The target is an EndoU domain-containing protein from Betaproteobacteria, possibly just one domain of it, with this sequence: MSRPIVTGCHAAFSLGERVRIVAGTEPVAHPDGCFEALIEMSDGHGQWIPKLGYNTFFPPTWSDARIRYEAAEAFKQGRPRTRFKALSPGGVVIQFEWDESQSRTCFYPLQGNR

The starting design is a nanobody: DVQLVESGGGLVQAGGSLGLSCAASGTISKYNVMGWYRQAPGKQREMVATSPDVDDLTYADSAKGRFTISRDNAKNTVYLQMNSLKPEDTAVYYCNYKRLDDDGDVYSYWGQGTQVTVSS

A model of the two together, with the target as the first chain:
């Protein structure tokens, strides 16, 4: 049974080697503890490629284990399909998507609505 | 379409206790997450504790061991018992209710807040 995998660009502890915040820009915090930032991702060859639009991160106080736990619980309570939203016990809205290019379900946080 | 009624705030001396409650009414979903958040002057709102309608309570580190969230699902009411209060706990406390609809859309509702003031 495959389980959803968080991509490294949505966990704050992953900032540094493969993902970085665009210089001169400021993150935007949200009440649920998530934040958004403009990021660049490393191509592995010394270049940094900006991602179009804001990238949402899980709360910076959440460890990898906590993120996996919250996503697993949200997945159980959602209505699984190729793309769906669910609520984690910590109150974070999580988007799940089937990633055809990597043949796996990915997930990332959404900022709360309203 | 969801209304939240908060109560229980007030002024208390350091070391004291206070209980908050929040009743939700209106469009109540099968799965929802209720929680308490707080905002001190000059700071961003932060999570204090959350309770889904199943057993999986979550606490901020600052609340662990002192605060207890509990829930009465029959009344759609969430409670926060705050013990060993410190001046640093002074804030407006907000109730939050999040739900999914049948199409998978998420809705989030906030109470108007109740002031908690802890004097030394």

Residues are numbered sequentially along each chain, not by an antibody scheme. All structures and outcomes here are computed, and none has been tested experimentally.

The nanobody sits across a target strand and the turn that follows it. Its Tyr31 and Val33 in CDR1, and Lys98, Leu100 and Val106 in CDR3, gather around target Leu87. CDR2 covers the turn at target Pro89 and Gly90 and reaches Tyr69 on a helix. CDR3 also forms a salt bridge with target Arg79, while the framework rests against target Pro31. Each design is compared with the template, meaning the best design so far.

The first design changes Leu100 to Phe, Asp102 to Asn and Ser108 to Asn, all in CDR3. The predicted verdict is a large loss. Leu100 lies against target Ala86 and Leu87, Asp102 pairs with target Arg79, and Ser108 only grazes the target. The variant has no reliable pose, so the lost charge and added bulk remain only suspects.

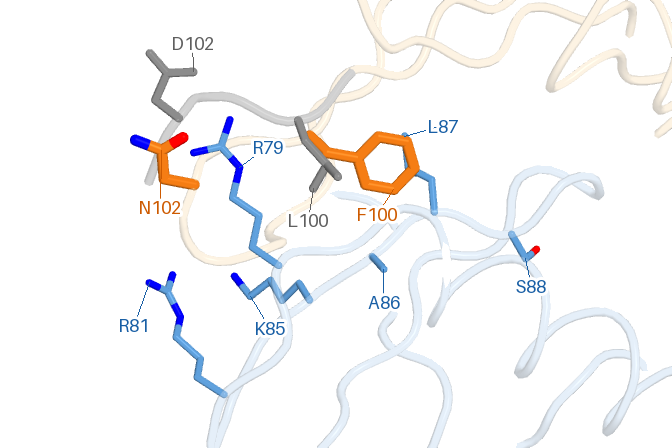
Leu100 to Phe and Asp102 to Asn are laid onto the template's pose near target Arg79, Ala86 and Leu87, with old side chains gray, new ones orange and target residues blue. The close-ups each come from a single predicted structure, whose polar contacts are dashed; only those that persist from model to model count as bonds in the text.

Following Lys98 to Ser, Tyr107 to Asp and Tyr109 to Asn in CDR3, the binder is expected to bind far less tightly. No dependable pose emerges. Lys98 reaches across target Leu87 to hydrogen bond with the backbone of target Gly91, a span too long for serine. The tyrosines make little contact but may support the loop.

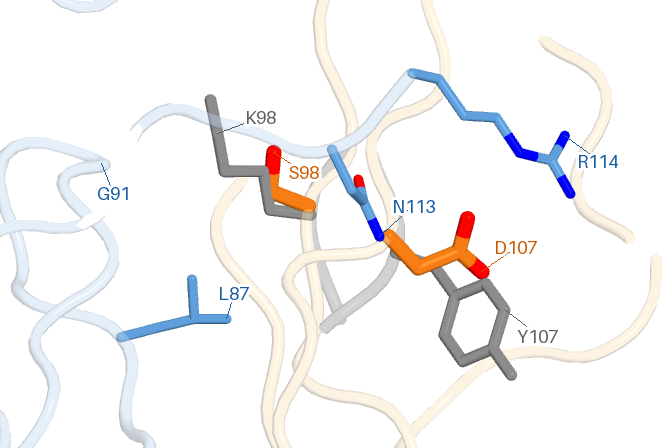
Lys98 to Ser and Tyr107 to Asp are laid onto the template's pose near target Leu87, Gly91 and Asn113.

With Val33 to Phe, Leu100 to Met and Asp102 to Thr, the predicted outlook is strongly negative, and the binder's placement becomes uncertain. A ring may not fit where Val33 meets target Leu87, but threonine also forfeits the salt bridge, and Leu100 changes at the same time.

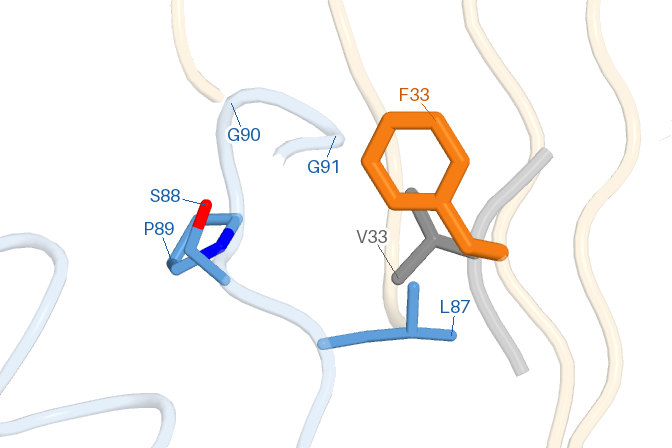
Val33 to Phe is shown beside target Leu87 through Gly91.

Together, Val54 to Thr and Thr58 to Phe in CDR2 and Tyr107 to His in CDR3 seem to help predicted binding. Thr58 touches only target Gly90, whereas Phe58 spreads over target Arg66, Tyr69, Pro89 and Gly90. Binder Val33 picks up target Pro89, though Leu100 loosens its hold. Since Thr54 and His107 make no lasting contact, the ring bridging helix and turn is the likeliest contributor, although it is not tested alone. This design becomes the template.

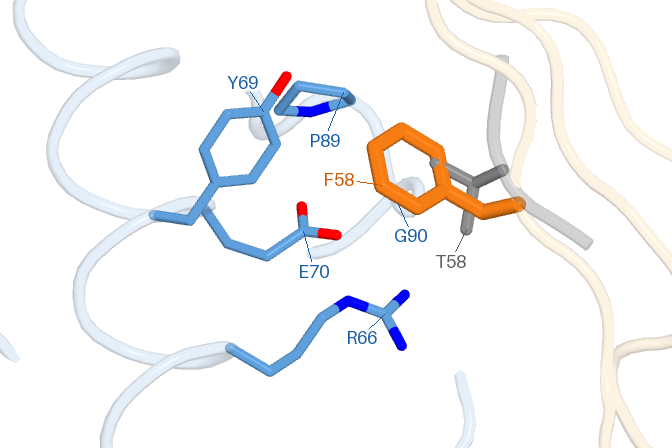
Thr58 to Phe is shown with target Arg66, Tyr69, Glu70, Pro89 and Gly90.

When Asp56 to Pro is applied in CDR2, predicted binding should stay about the same. Aspartate hydrogen bonds to target Tyr69 but sits near the like charge of target Glu73. Proline sheds both interactions and leans on the tyrosine instead, plausibly an even trade. The template stays.

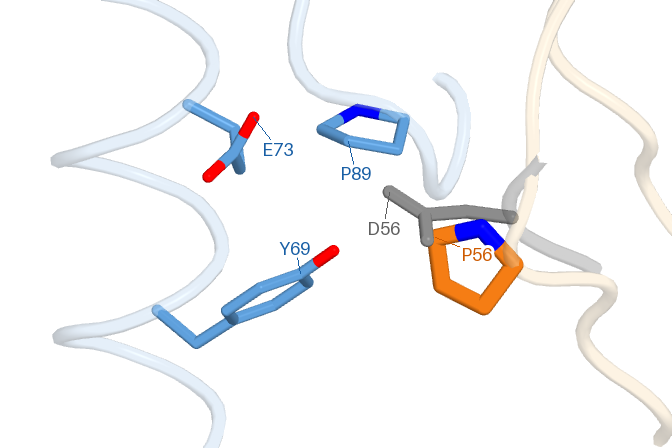
Asp56 to Pro is shown with target Tyr69, Glu73 and Pro89.

After Asp56 to Leu, Phe58 to Trp and Val106 to Thr, computed binding is worse than the template's, and the pose is unresolved. Leucine cannot hydrogen bond to target Tyr69, tryptophan may overfill the space by the helix, and threonine brings a hydroxyl to the greasy target pair Leu87 and Val93.

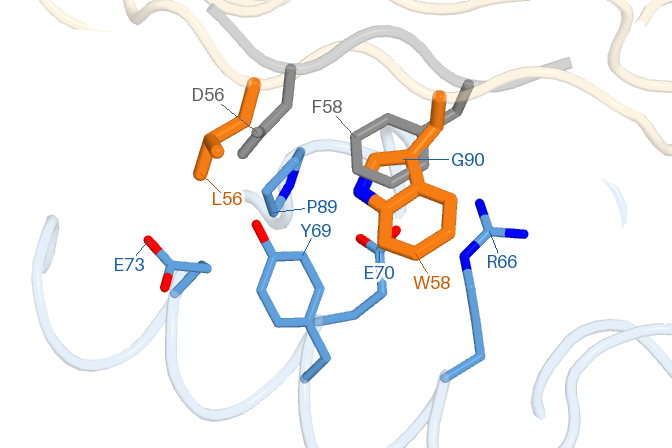
Phe58 to Trp and Asp56 to Leu are shown near target Arg66, Tyr69, Glu73 and Pro89.

Next comes Pro52 to Ala alone, in CDR2. The predicted verdict is a gain. Both residues contact target Pro89, but with alanine, binder Asp56 settles against target Tyr69 and Pro89, and Phe58 reaches target Glu70, while Thr50 leaves target Gly90. A smaller, less constrained residue may let the loop seat better. This is the new template.

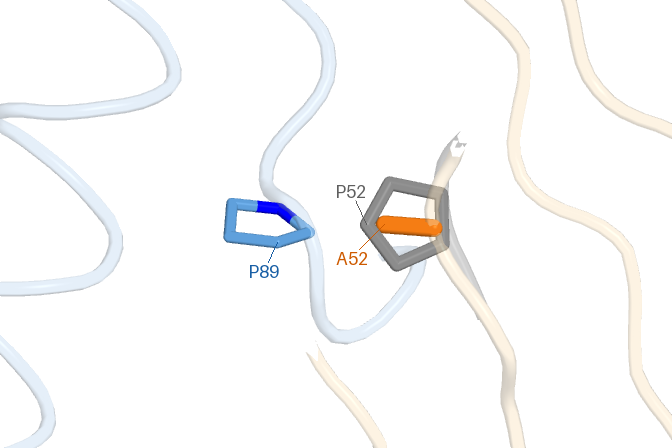
Pro52 to Ala is shown beside target Pro89.

Following Asp56 to Pro, Arg99 to Tyr and Gly104 to Asp, the binder is predicted to bind less tightly. Asp104 in CDR3 adds salt bridges to target Arg79 and Arg81, and position 99 stays marginal. However, Pro56 gives up target Tyr69, Val106 leaves target Leu87, and framework Met47 loses its backbone hydrogen bond to target Pro31. The new charge pairs apparently do not cover these costs.

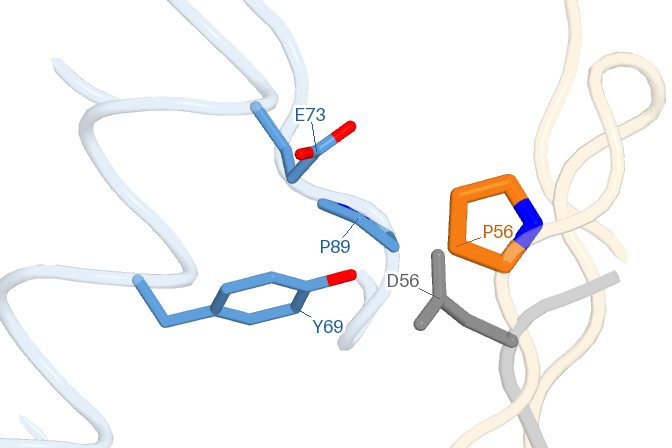
Asp56 to Pro is shown near target Tyr69, Glu73 and Pro89.

For Phe58 to Val, Asp102 to Glu and Gly104 to Met, the computed outlook is strongly negative. Valine keeps the target turn but misses Arg66 and Glu70 on the helix. Glu102 loses target Arg79 despite retaining its charge, and Met104 rests there instead. The whole pose shifts, drawing binder Val33 and Ala52 off target Pro89.

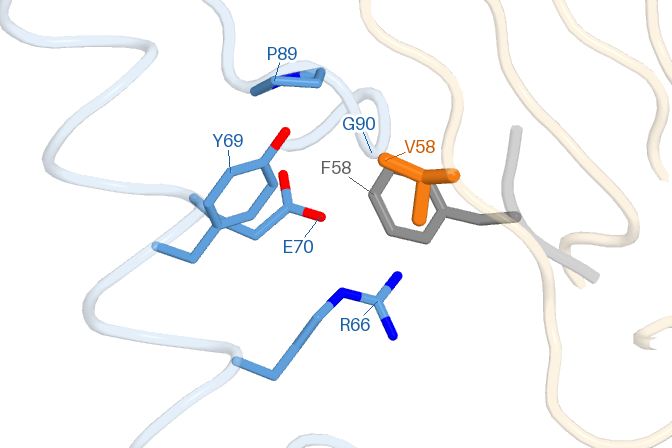
Phe58 to Val is shown with target Arg66, Tyr69, Glu70, Pro89 and Gly90.

Changing Tyr31 to Phe, Ala52 to Pro and His107 to Leu seems to hurt predicted binding badly. Phe31 still lies against target Gln77 and Leu87, but without the hydroxyl it loses the hydrogen bond to that leucine's backbone. Pro52 undoes the earlier gain, and Asp56 again loses its close fit against the target. Position 107 stays clear of the interface.

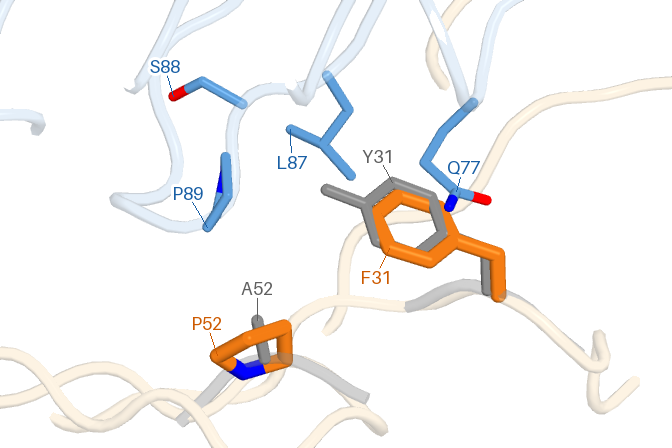
Tyr31 to Phe and Ala52 to Pro are shown with target Gln77, Leu87 and Pro89.

When Asp53 to Ser, Asp55 to Gly and Asp56 to Pro are applied in CDR2, modelled binding should strengthen. Positions 53 and 55 have no stable contact before or after, and Pro56 keeps only target Pro89, so contacts do not explain the gain. Removing negative charge near target Glu70 and Glu73 may help, as may a different loop shape. Proline alone was neutral on an earlier template, so the combination may matter. This design becomes the template.

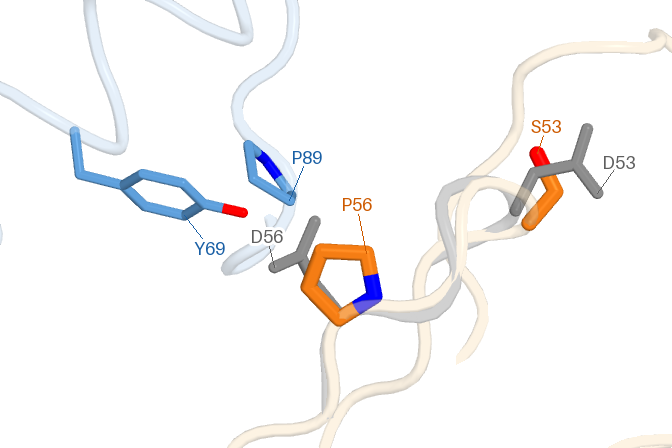
Asp56 to Pro and Asp53 to Ser are shown near target Tyr69 and Pro89.

After Pro56 to Asp, Phe58 to Val and Val106 to Ala, predicted binding falls below the template's. Asp56 regains the hydrogen bond to target Tyr69, along with the unfavorable neighbor Glu73. Val58 loses the target helix, and Ala106 keeps target Val93 but not Leu87. A few contacts appear elsewhere, but the smaller side chains probably leave too much uncovered.

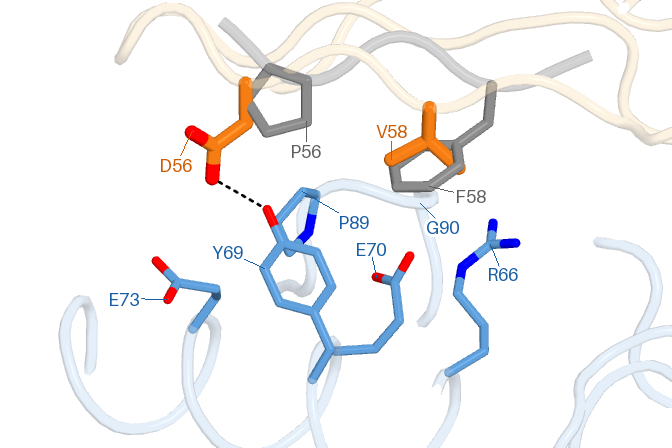
Phe58 to Val and Pro56 to Asp are shown with target Arg66, Tyr69, Glu70, Glu73 and Pro89.

Another design combines Pro56 to Ser, Leu100 to Phe and Val106 to Ile. The predicted verdict is a loss. Ser56 hydrogen bonds to target Tyr69, and Phe100 meets target Gly78, Arg79 and Ala86 where leucine only brushes the surface. Ile106, though, trades target Leu87 for Ala86. That trade may be costly, but the contacts give no clear explanation.

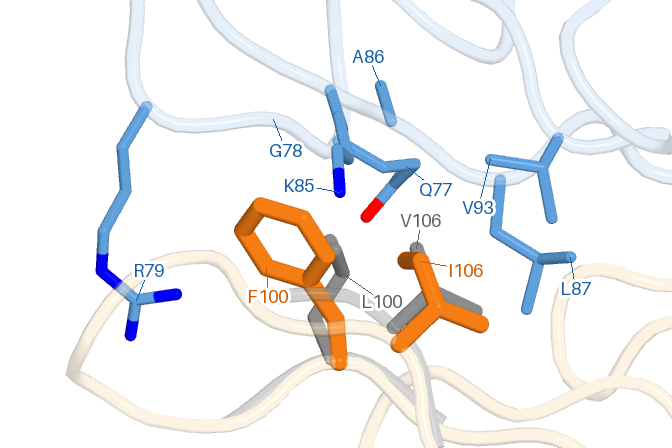
Leu100 to Phe and Val106 to Ile are shown with target Gly78, Arg79, Ala86, Leu87 and Val93.

Following Val33 to Met alone, the binder is expected to bind far less tightly, and no trustworthy pose remains. Valine nestles against target Leu87 and Pro89. Methionine is also hydrophobic but longer, which suggests a tight size limit and fits the earlier result with phenylalanine.

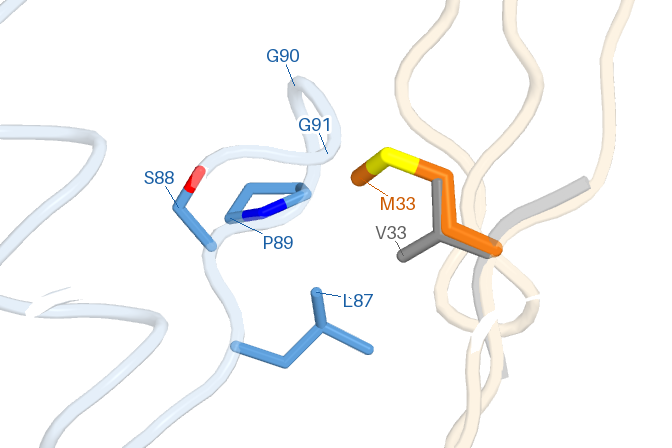
Val33 to Met is laid onto the template's pose beside target Leu87 and Pro89.

For Thr50 to Ile in CDR2, the predicted outlook is negative. Threonine only skims the target turn, while isoleucine presses on Gly90. Binder Pro56 moves from target Pro89 to Tyr69, and the bond between Met47 and target Pro31 disappears. The extra bulk may nudge the binder out of its seat.

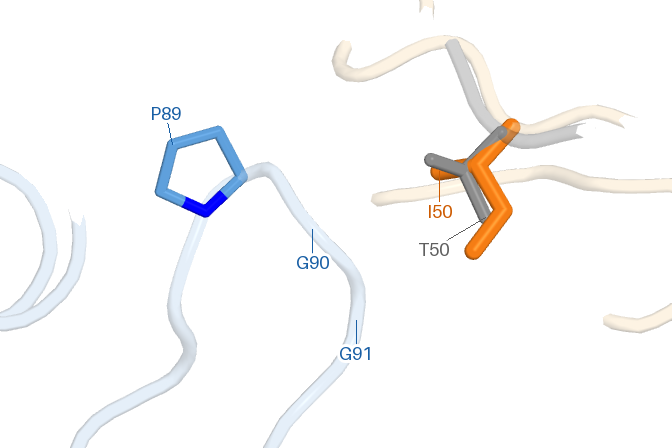
Thr50 to Ile is shown with target Pro89, Gly90 and Gly91.

Changing Thr50 to Leu, Asp101 to Tyr and Val106 to Met seems very harmful to predicted binding, leaving no credible pose. Thr50 lies by the target turn, Asp101 at the fringe near target Arg79, and Val106 on target Leu87 and Val93. All grow larger, so crowding is plausible, though no single change can be blamed.

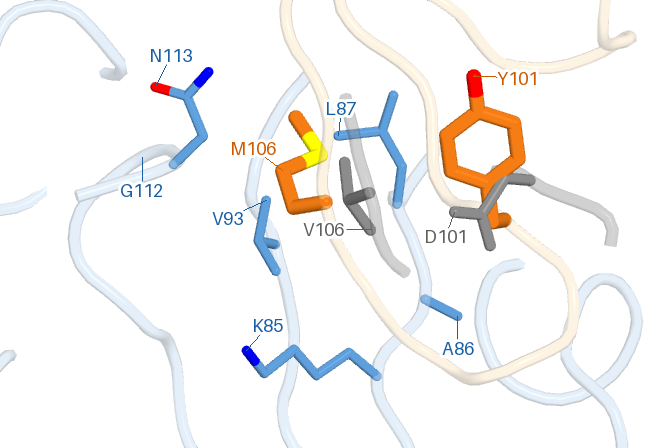
Val106 to Met and Asp101 to Tyr are shown near target Lys85, Leu87, Val93 and Asn113.

The best design carries Pro52 to Ala, Asp53 to Ser, Val54 to Thr, Asp55 to Gly, Asp56 to Pro, Thr58 to Phe and Tyr107 to His. It is predicted to bind far better than the start, with moderate confidence in its interface. Its sequence is: DVQLVESGGGLVQAGGSLGLSCAASGTISKYNVMGWYRQAPGKQREMVATSASTGPLFYADSAKGRFTISRDNAKNTVYLQMNSLKPEDTAVYYCNYKRLDDDGDVHSYWGQGTQVTVSS

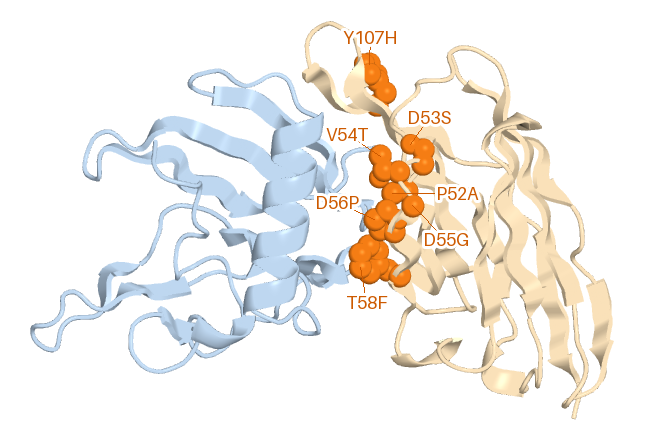
The final complex shows the target in pale blue and the binder in pale orange, with side chains that differ from the start as orange spheres.

For this target, the predictions favor a close fit around its Leu87 and Pro89. On the binder, that means compact valines at 33 and 106, Tyr31 with its hydroxyl, the long Lys98, and alanine rather than proline at 52. They also favor phenylalanine at 58 to bridge the target's helix and turn, a less acidic CDR2, and Asp102 paired with target Arg79, while the framework stays against target Pro31. The evidence is clearest for positions 33, 50 and 52, where single changes shift the outcome, and the other preferences rest on combined changes. Avoid added bulk at 33 and 50, and be wary of new contacts that come at the expense of the hold on target Leu87 or Pro31.